# Substitutions in a minibinder against the KH-like domain of Der

The surface covered by this binder was mainly a β-sheet face, with adjoining helices and loops, on the KH-like domain of the GTPase Der from Corynebacterium glutamicum. It mixed aromatic and aliphatic side chains with small polar residues and several arginines. The binder was a helical protein of 86 residues.

Target sequence: RRISTGQLNTWLREAIAANPPPMRGGRLPRVLFATQASTQPPVIVLFTTGFLEAGYRRYLERKFRERFGFEGTPVRIAVRVRE

Starting binder sequence: SPELEDLLSQFPTLSLAETLANNLLQHAEEMEAIYNEVKADPSKSSEMDEYMGDDNITLDEFKDMLDMVKSDVEAVRGHVEELKAQ

Computed backbone of the complex, before any changes:
Amino acid sequence: RRISTGQLNTWLREAIAANPPPMRGGRLPRVLFATQASTQPPVIVLFTTGFLEAGYRRYLERKFRERFGFEGTPVRIAVRVRE
Amino acid sequence: SPELEDLLSQFPTLSLAETLANNLLQHAEEMEAIYNEVKADPSKSSEMDEYMGDDNITLDEFKDMLDMVKSDVEAVRGHVEELKAQ
């Protein structure tokens, strides 16, 4: 199932506002935007300014499945860090 | 980069890698069309906001994000070529 980029990023802003990512090494990583890179398997790519901890990525995976009805479906969030 | 390698590892066959490249290319093409439209007519800036889910995205910020996707398209194309050579 494909989710529009606008819908995906609206969800992303809401998820971050509800639970901002923790600081890493004195830096606050910023999540810039998301794209859906694949539907089968469902893979979401996050473009960020820094690393996201695995726990935070699992939080985003959980919120994604809840919002878009992917319960029981393995969804992967991949992170691409801006240089 | 380890994050790029991790992403690519999820697409280890030629068919999966080509799918990834095509999907990212489609996203880059959508973003470039929005970028060109807003560059030509700044009153349409809300199209960037809707795409990013964020108010007040500047054209320069949107271009930086487009360039990130384009860079990944090129990286995935390299992955495709490596798989073809196997």

All structures and outcomes here were computed, and none was measured in an experiment. Each step was compared with the baseline, the best design up to that point. Substitutions always refer to the binder, and target residues are identified as such.

## Step 1: Q26I/M65F

Q26I in helix 2 and M65F in helix 4 together decreased predicted affinity sharply. Q26 had only grazed target R2, while M65 had rested against target L32 and F33. The variant could not be placed reliably, so its contacts were unknown. A rigid ring may have fitted poorly where flexible methionine had sat, but neither substitution was tested alone. Both were discarded.

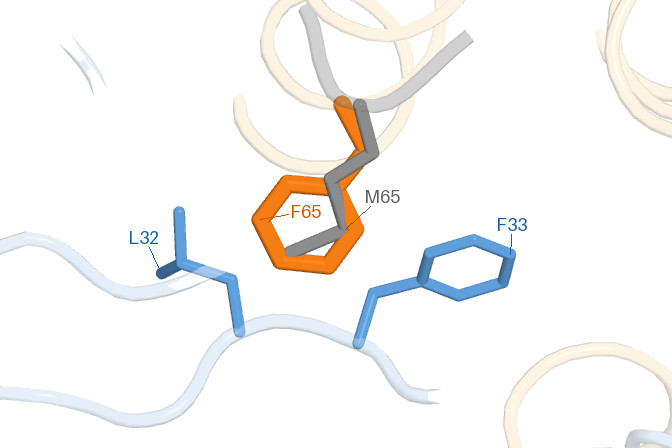
M65F is shown near target L32 and F33, with the old side chain gray, the new one orange and target residues blue. Here and below, any dashes link polar atoms that lie close in one sampled model; the text goes by what most predictions agree on, which may be fewer bonds.

## Step 2: M52Y/M68G

The pair M52Y/M68G, in helices 3 and 4, was expected to reduce affinity greatly. M52 had packed against target F33 and hydrogen-bonded through its backbone to target R13, while M68 had covered target L32, F47 and R82. No trustworthy binding arrangement emerged. Crowding by tyrosine, or lost packing and helix stability from glycine, could have been responsible. The starting design remained the baseline.

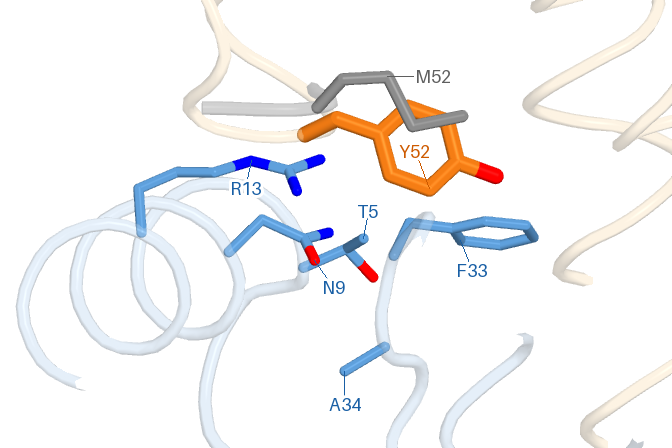
M52Y is shown near target T5, N9, R13, F33 and A34, with the variant laid onto the earlier design's pose.

## Step 3: D72A

Predicted affinity increased with D72A in helix 4. Aspartate had formed a salt bridge with target R80, whereas alanine packed against target F47. A small nonpolar side chain probably suited this aromatic neighbour better than a carboxylate, which is costly to remove from water, and alanine also favors helices.

Elsewhere, binder H27, Y51 and G53 gained hydrogen bonds to target T35, G6 and R13, respectively. Binder S1 and L4 lost contact with target R80, as did binder M31 with target F33. D72A was carried forward.

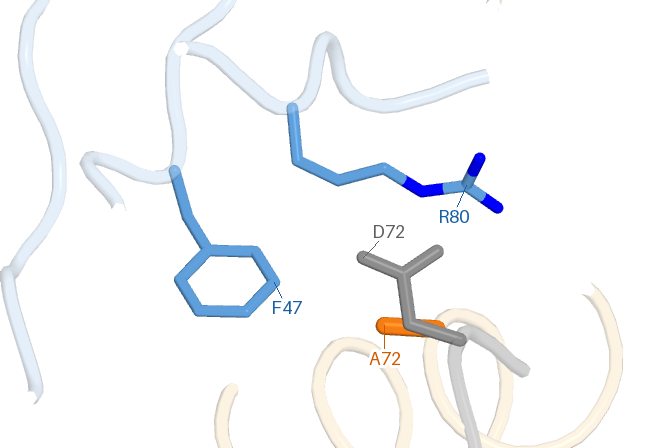
D72A is shown beside target F47 and R80.

## Step 4: H27Y/D64W

Combining H27Y in helix 2 with D64W in helix 4 brought a large decrease in predicted affinity. H27 had hydrogen-bonded to target T35 and the backbone of target Q36, while D64 had scarcely reached target R82. The variant's placement was too uncertain to read contacts from. Tyrosine may have been unable to reproduce histidine's bonding geometry, although the bulky tryptophan could also have interfered. Neither was kept.

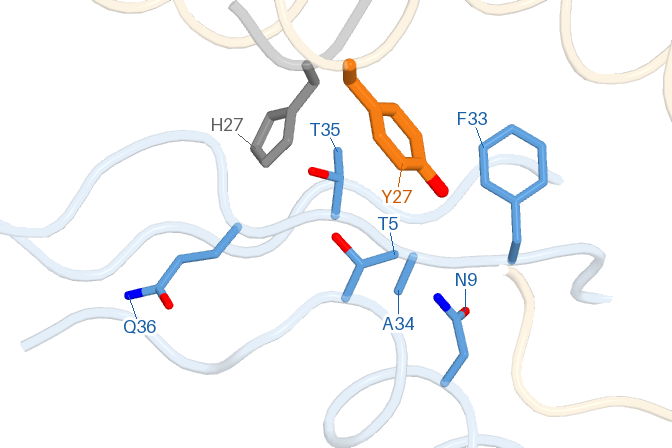
H27Y is shown with nearby target residues, including F33, T35 and Q36.

## Step 5: D64E

D64E left predicted affinity essentially unchanged. Aspartate had made only a glancing contact with target R82, and the longer glutamate found no consistent partner. With the charge preserved at this peripheral position, there was apparently little to gain or lose. The baseline retained D64.

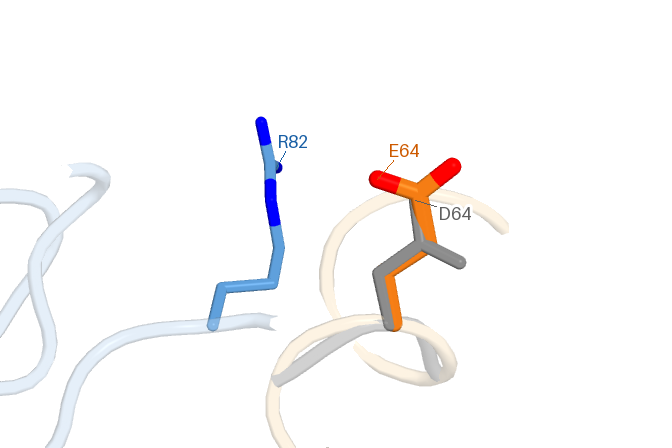
D64E is shown near target R82.

## Step 6: L7F

In helix 1, L7F was expected to enhance affinity. Leucine had touched target V45 and A78; phenylalanine kept both and extended to target V79 and R80. Its broad, flat ring probably covered the sheet more fully.

Nearby, binder F11 moved from target S38 and V43 to target A78. The backbone of binder Q10 gained a hydrogen bond to target R76, and binder L16 met target P41. L7F joined D72A in the baseline.

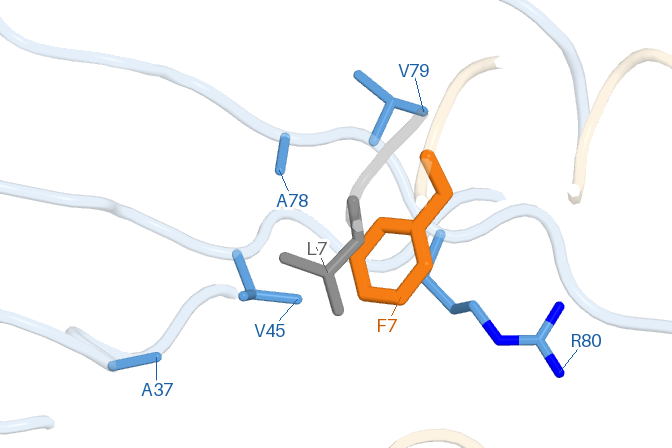
L7F is shown with target A37, V45, A78, V79 and R80.

## Step 7: E3R/L16M

With E3R in helix 1 and L16M in helix 2, predicted affinity decreased. Arginine lay against target V81 as glutamate had, but methionine gave up leucine's packing with target P41 and only brushed target R76. Binder L20 lost target A37 and V43, and binder L24 lost target A37, although binder F11 regained target V43.

Looser packing along helix 2 was a plausible cause, as was added positive charge near an arginine-rich surface. The pair was dropped.

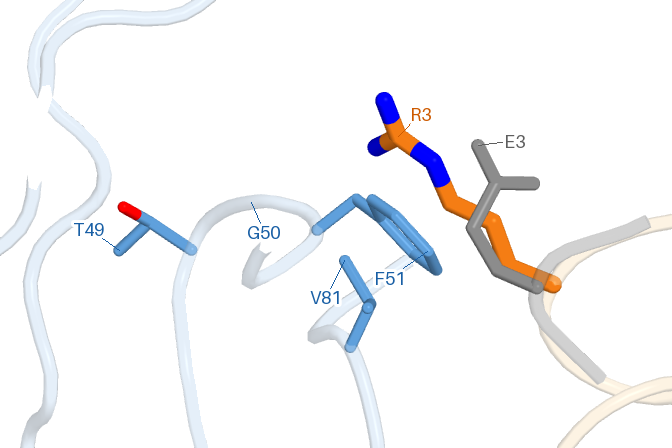
E3R is shown near target T49, G50, F51 and V81.

## Step 8: Q10L/F11M

Q10L in helix 1 and F11M in the following loop made no appreciable difference to predicted affinity. Leucine preserved glutamine's packing against target R76 and A78. The hydrogen bond to target R76 also survived, since it came from the binder's backbone. Methionine lost the contact that F11 had made with target A78, suggesting that this contact mattered little, unless leucine compensated. The baseline stood.

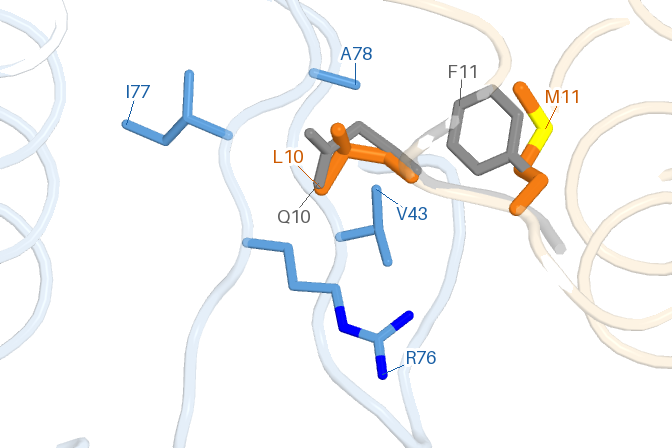
Q10L and F11M are shown with target V43, R76, I77 and A78.

## Step 9: Q26G

Predicted affinity held steady with Q26G in helix 2. Neither glutamine nor glycine had a persistent contact with the target, which probably explained why the side chain was dispensable. Q26 stayed in the baseline.

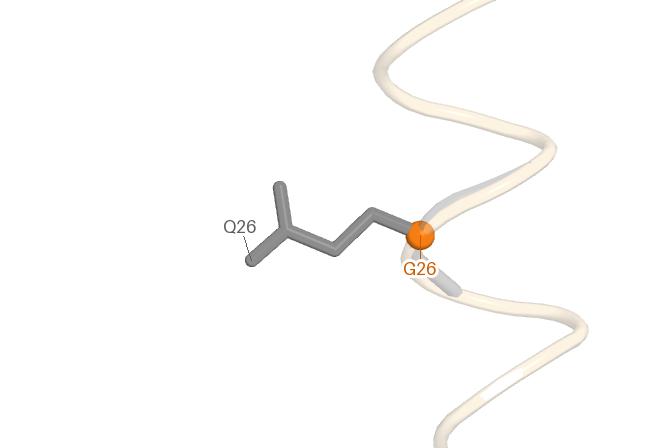
Q26G is shown with no target residue close enough to be drawn.

## Step 10: L20V/M65I

L20V in helix 2 and M65I in helix 4 together increased predicted affinity. The smaller valine kept leucine's contact with target A37 but gave up target V43. Isoleucine reached both target L32 and F33, where the baseline's methionine had reached only the latter. Binder M31 and Y51 also settled against target F33, and binder T19 against target S38, while backbone hydrogen bonds from binder Y51 and G53 to target G6, T10 and R13 disappeared.

Fuller nonpolar packing around target F33 may have outweighed those losses, though neither substitution could be credited alone. Both were carried forward.

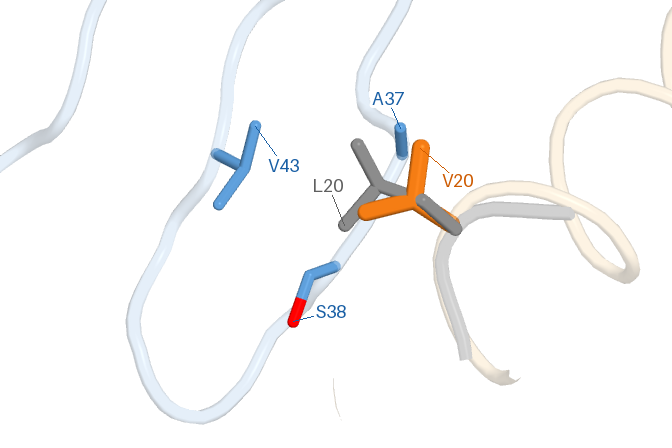
L20V is shown beside target A37, S38 and V43.

## Step 11: F11W/I65M

F11W in the loop after helix 1, paired with the reversal I65M, was expected to reduce affinity. Tryptophan added target V43 and V45 to the existing contact with target A78, while methionine lost target L32. The packing gained by binder T19, M31 and Y51 in the previous step vanished, although contacts with target G6 and R13 returned.

This pattern was consistent with isoleucine supporting the cluster around target F33, but tryptophan could also have shifted the binder. The baseline kept F11 and I65.

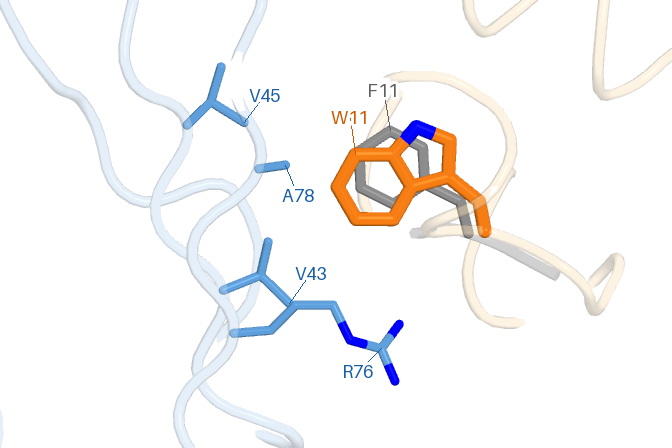
F11W is shown with target V43, V45, R76 and A78.

## Step 12: D54P

The loop substitution D54P was neutral for predicted affinity. Aspartate had lightly touched target R13, and proline lay just within reach of target T10 and R13. Binder D55 gained a salt bridge to target R13, and binder Y51 regained its backbone hydrogen bond with target G6. These additions brought no evident benefit, and D54P was not adopted.

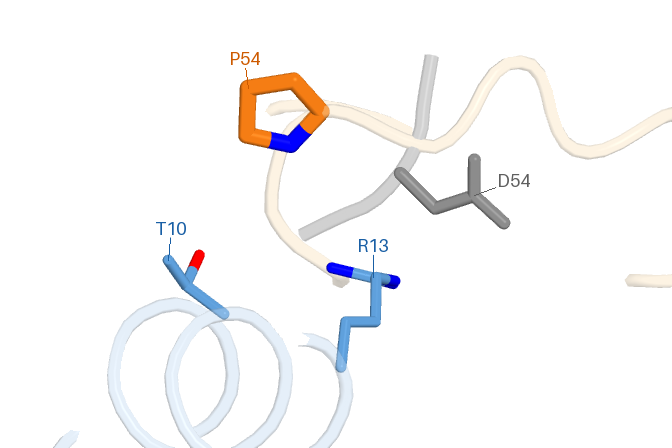
D54P is shown near target T10 and R13.

## Step 13: N23Y/Y51I

After N23Y in helix 2 and Y51I in helix 3, predicted affinity was about the same. Y23 lost asparagine's hydrogen bond to the backbone of target A37 but packed against target A37 and S38. I51 kept target T5, lost target F33 and formed a backbone hydrogen bond to target N9. These exchanges between packing and hydrogen bonding may have balanced out. Neither substitution entered the baseline.

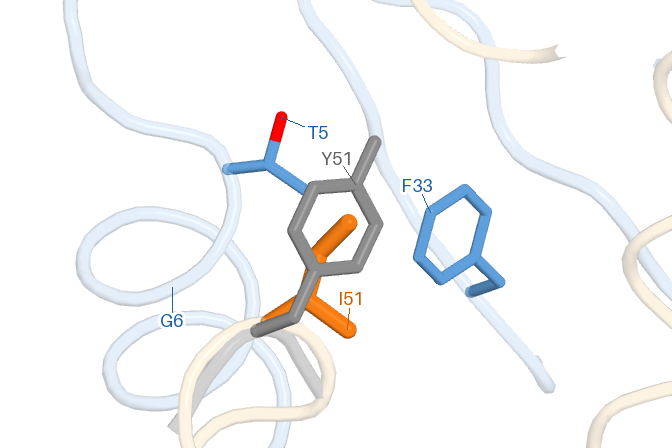
Y51I is shown with target T5, G6 and F33.

## Step 14: Q10I

Q10I in helix 1 was expected to have little effect on affinity. Like glutamine and leucine, isoleucine lay against target R76 and A78 and maintained the backbone hydrogen bond to target R76. The position therefore seemed not to need a side-chain amide. The baseline kept Q10.

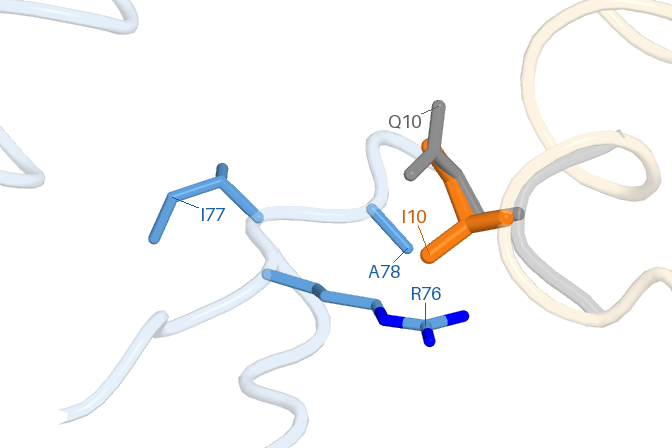
Q10I is shown beside target R76, I77 and A78.

## Step 15: L4I/V20W

L4I in helix 1 with V20W in helix 2 produced a steep decrease in predicted affinity. Binder position 4 stayed at the margin, grazing target R80 and now target E83. Tryptophan spread from target A37 to target S38 and V43, and binder D54 gained a salt bridge to target R13. However, binder F11, L16 and T19 lost target A78, P41 and S38, respectively.

The large ring may have pushed its neighbours off a surface that had accommodated leucine and valine, although its effect was not isolated. Both substitutions were rejected.

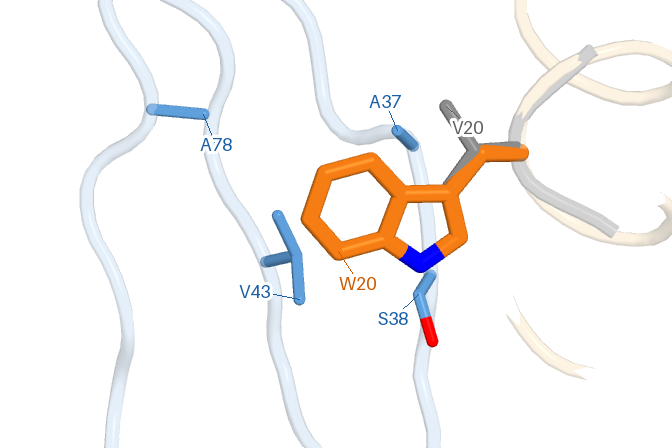
V20W is shown with target A37, S38, V43 and A78.

## Step 16: F7Y

Predicted affinity hardly moved with F7Y in helix 1. Tyrosine lost target V45 but retained target A78, V79 and R80. Both aromatic residues thus reached farther along the strand than leucine had just before step 6, suggesting that the ring was the useful feature. F7 remained in the baseline.

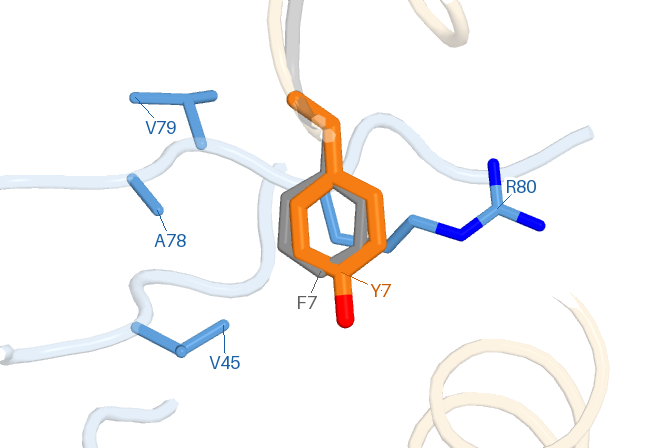
F7Y is shown near target V45, A78, V79 and R80.

## Step 17: M68E

M68E in helix 4 gave about the same predicted affinity as the baseline. Glutamate preserved methionine's packing against target F47 and R82 and added a salt bridge to the arginine. The cost of partly burying a charge may have cancelled that attraction. M68 was retained.

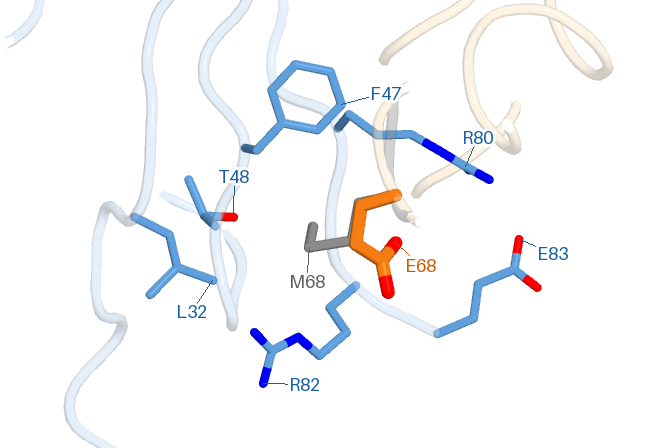
M68E is shown with nearby target residues, including L32, F47 and R82.

## The resulting design: L7F/L20V/M65I/D72A

The best design overall was the baseline established in step 10, with a predicted affinity far above that of the start.

Final binder sequence: SPELEDFLSQFPTLSLAETVANNLLQHAEEMEAIYNEVKADPSKSSEMDEYMGDDNITLDEFKDILDMVKSAVEAVRGHVEELKAQ

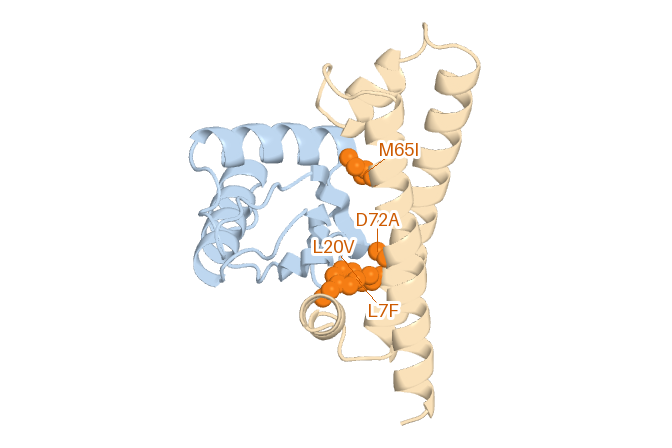
The whole final complex is shown with the target pale blue, the binder pale orange and the side chains that differ from the start as orange spheres.

## What this target wants from a binder

The predictions favored nonpolar coverage of the sheet, with side chains sized to each site. The clearest preferences, from single substitutions, were an aromatic ring at binder position 7, over target A78 to R80, and alanine rather than aspartate at position 72, beside target F47. Paired substitutions supported valine at binder position 20, against target A37, and isoleucine at 65, against target L32 and F33. Binder M31, Y51, M52 and V69 completed the cluster around target F33, while binder H27 supplied hydrogen bonds to target T35 and Q36.

Binder position 10 accepted polar or aliphatic side chains, 68 accepted methionine or glutamate, and Q26G, D54P and D64E were tolerated. The predictions argued against the combinations containing V20W, H27Y/D64W, M52Y/M68G or M65F and, less strongly, against E3R/L16M and F11W/I65M, without singling out either member of any pair. Extra bulk or another salt bridge did not reliably increase predicted affinity, and side chains that left the surrounding packing intact appeared to be the safer choice.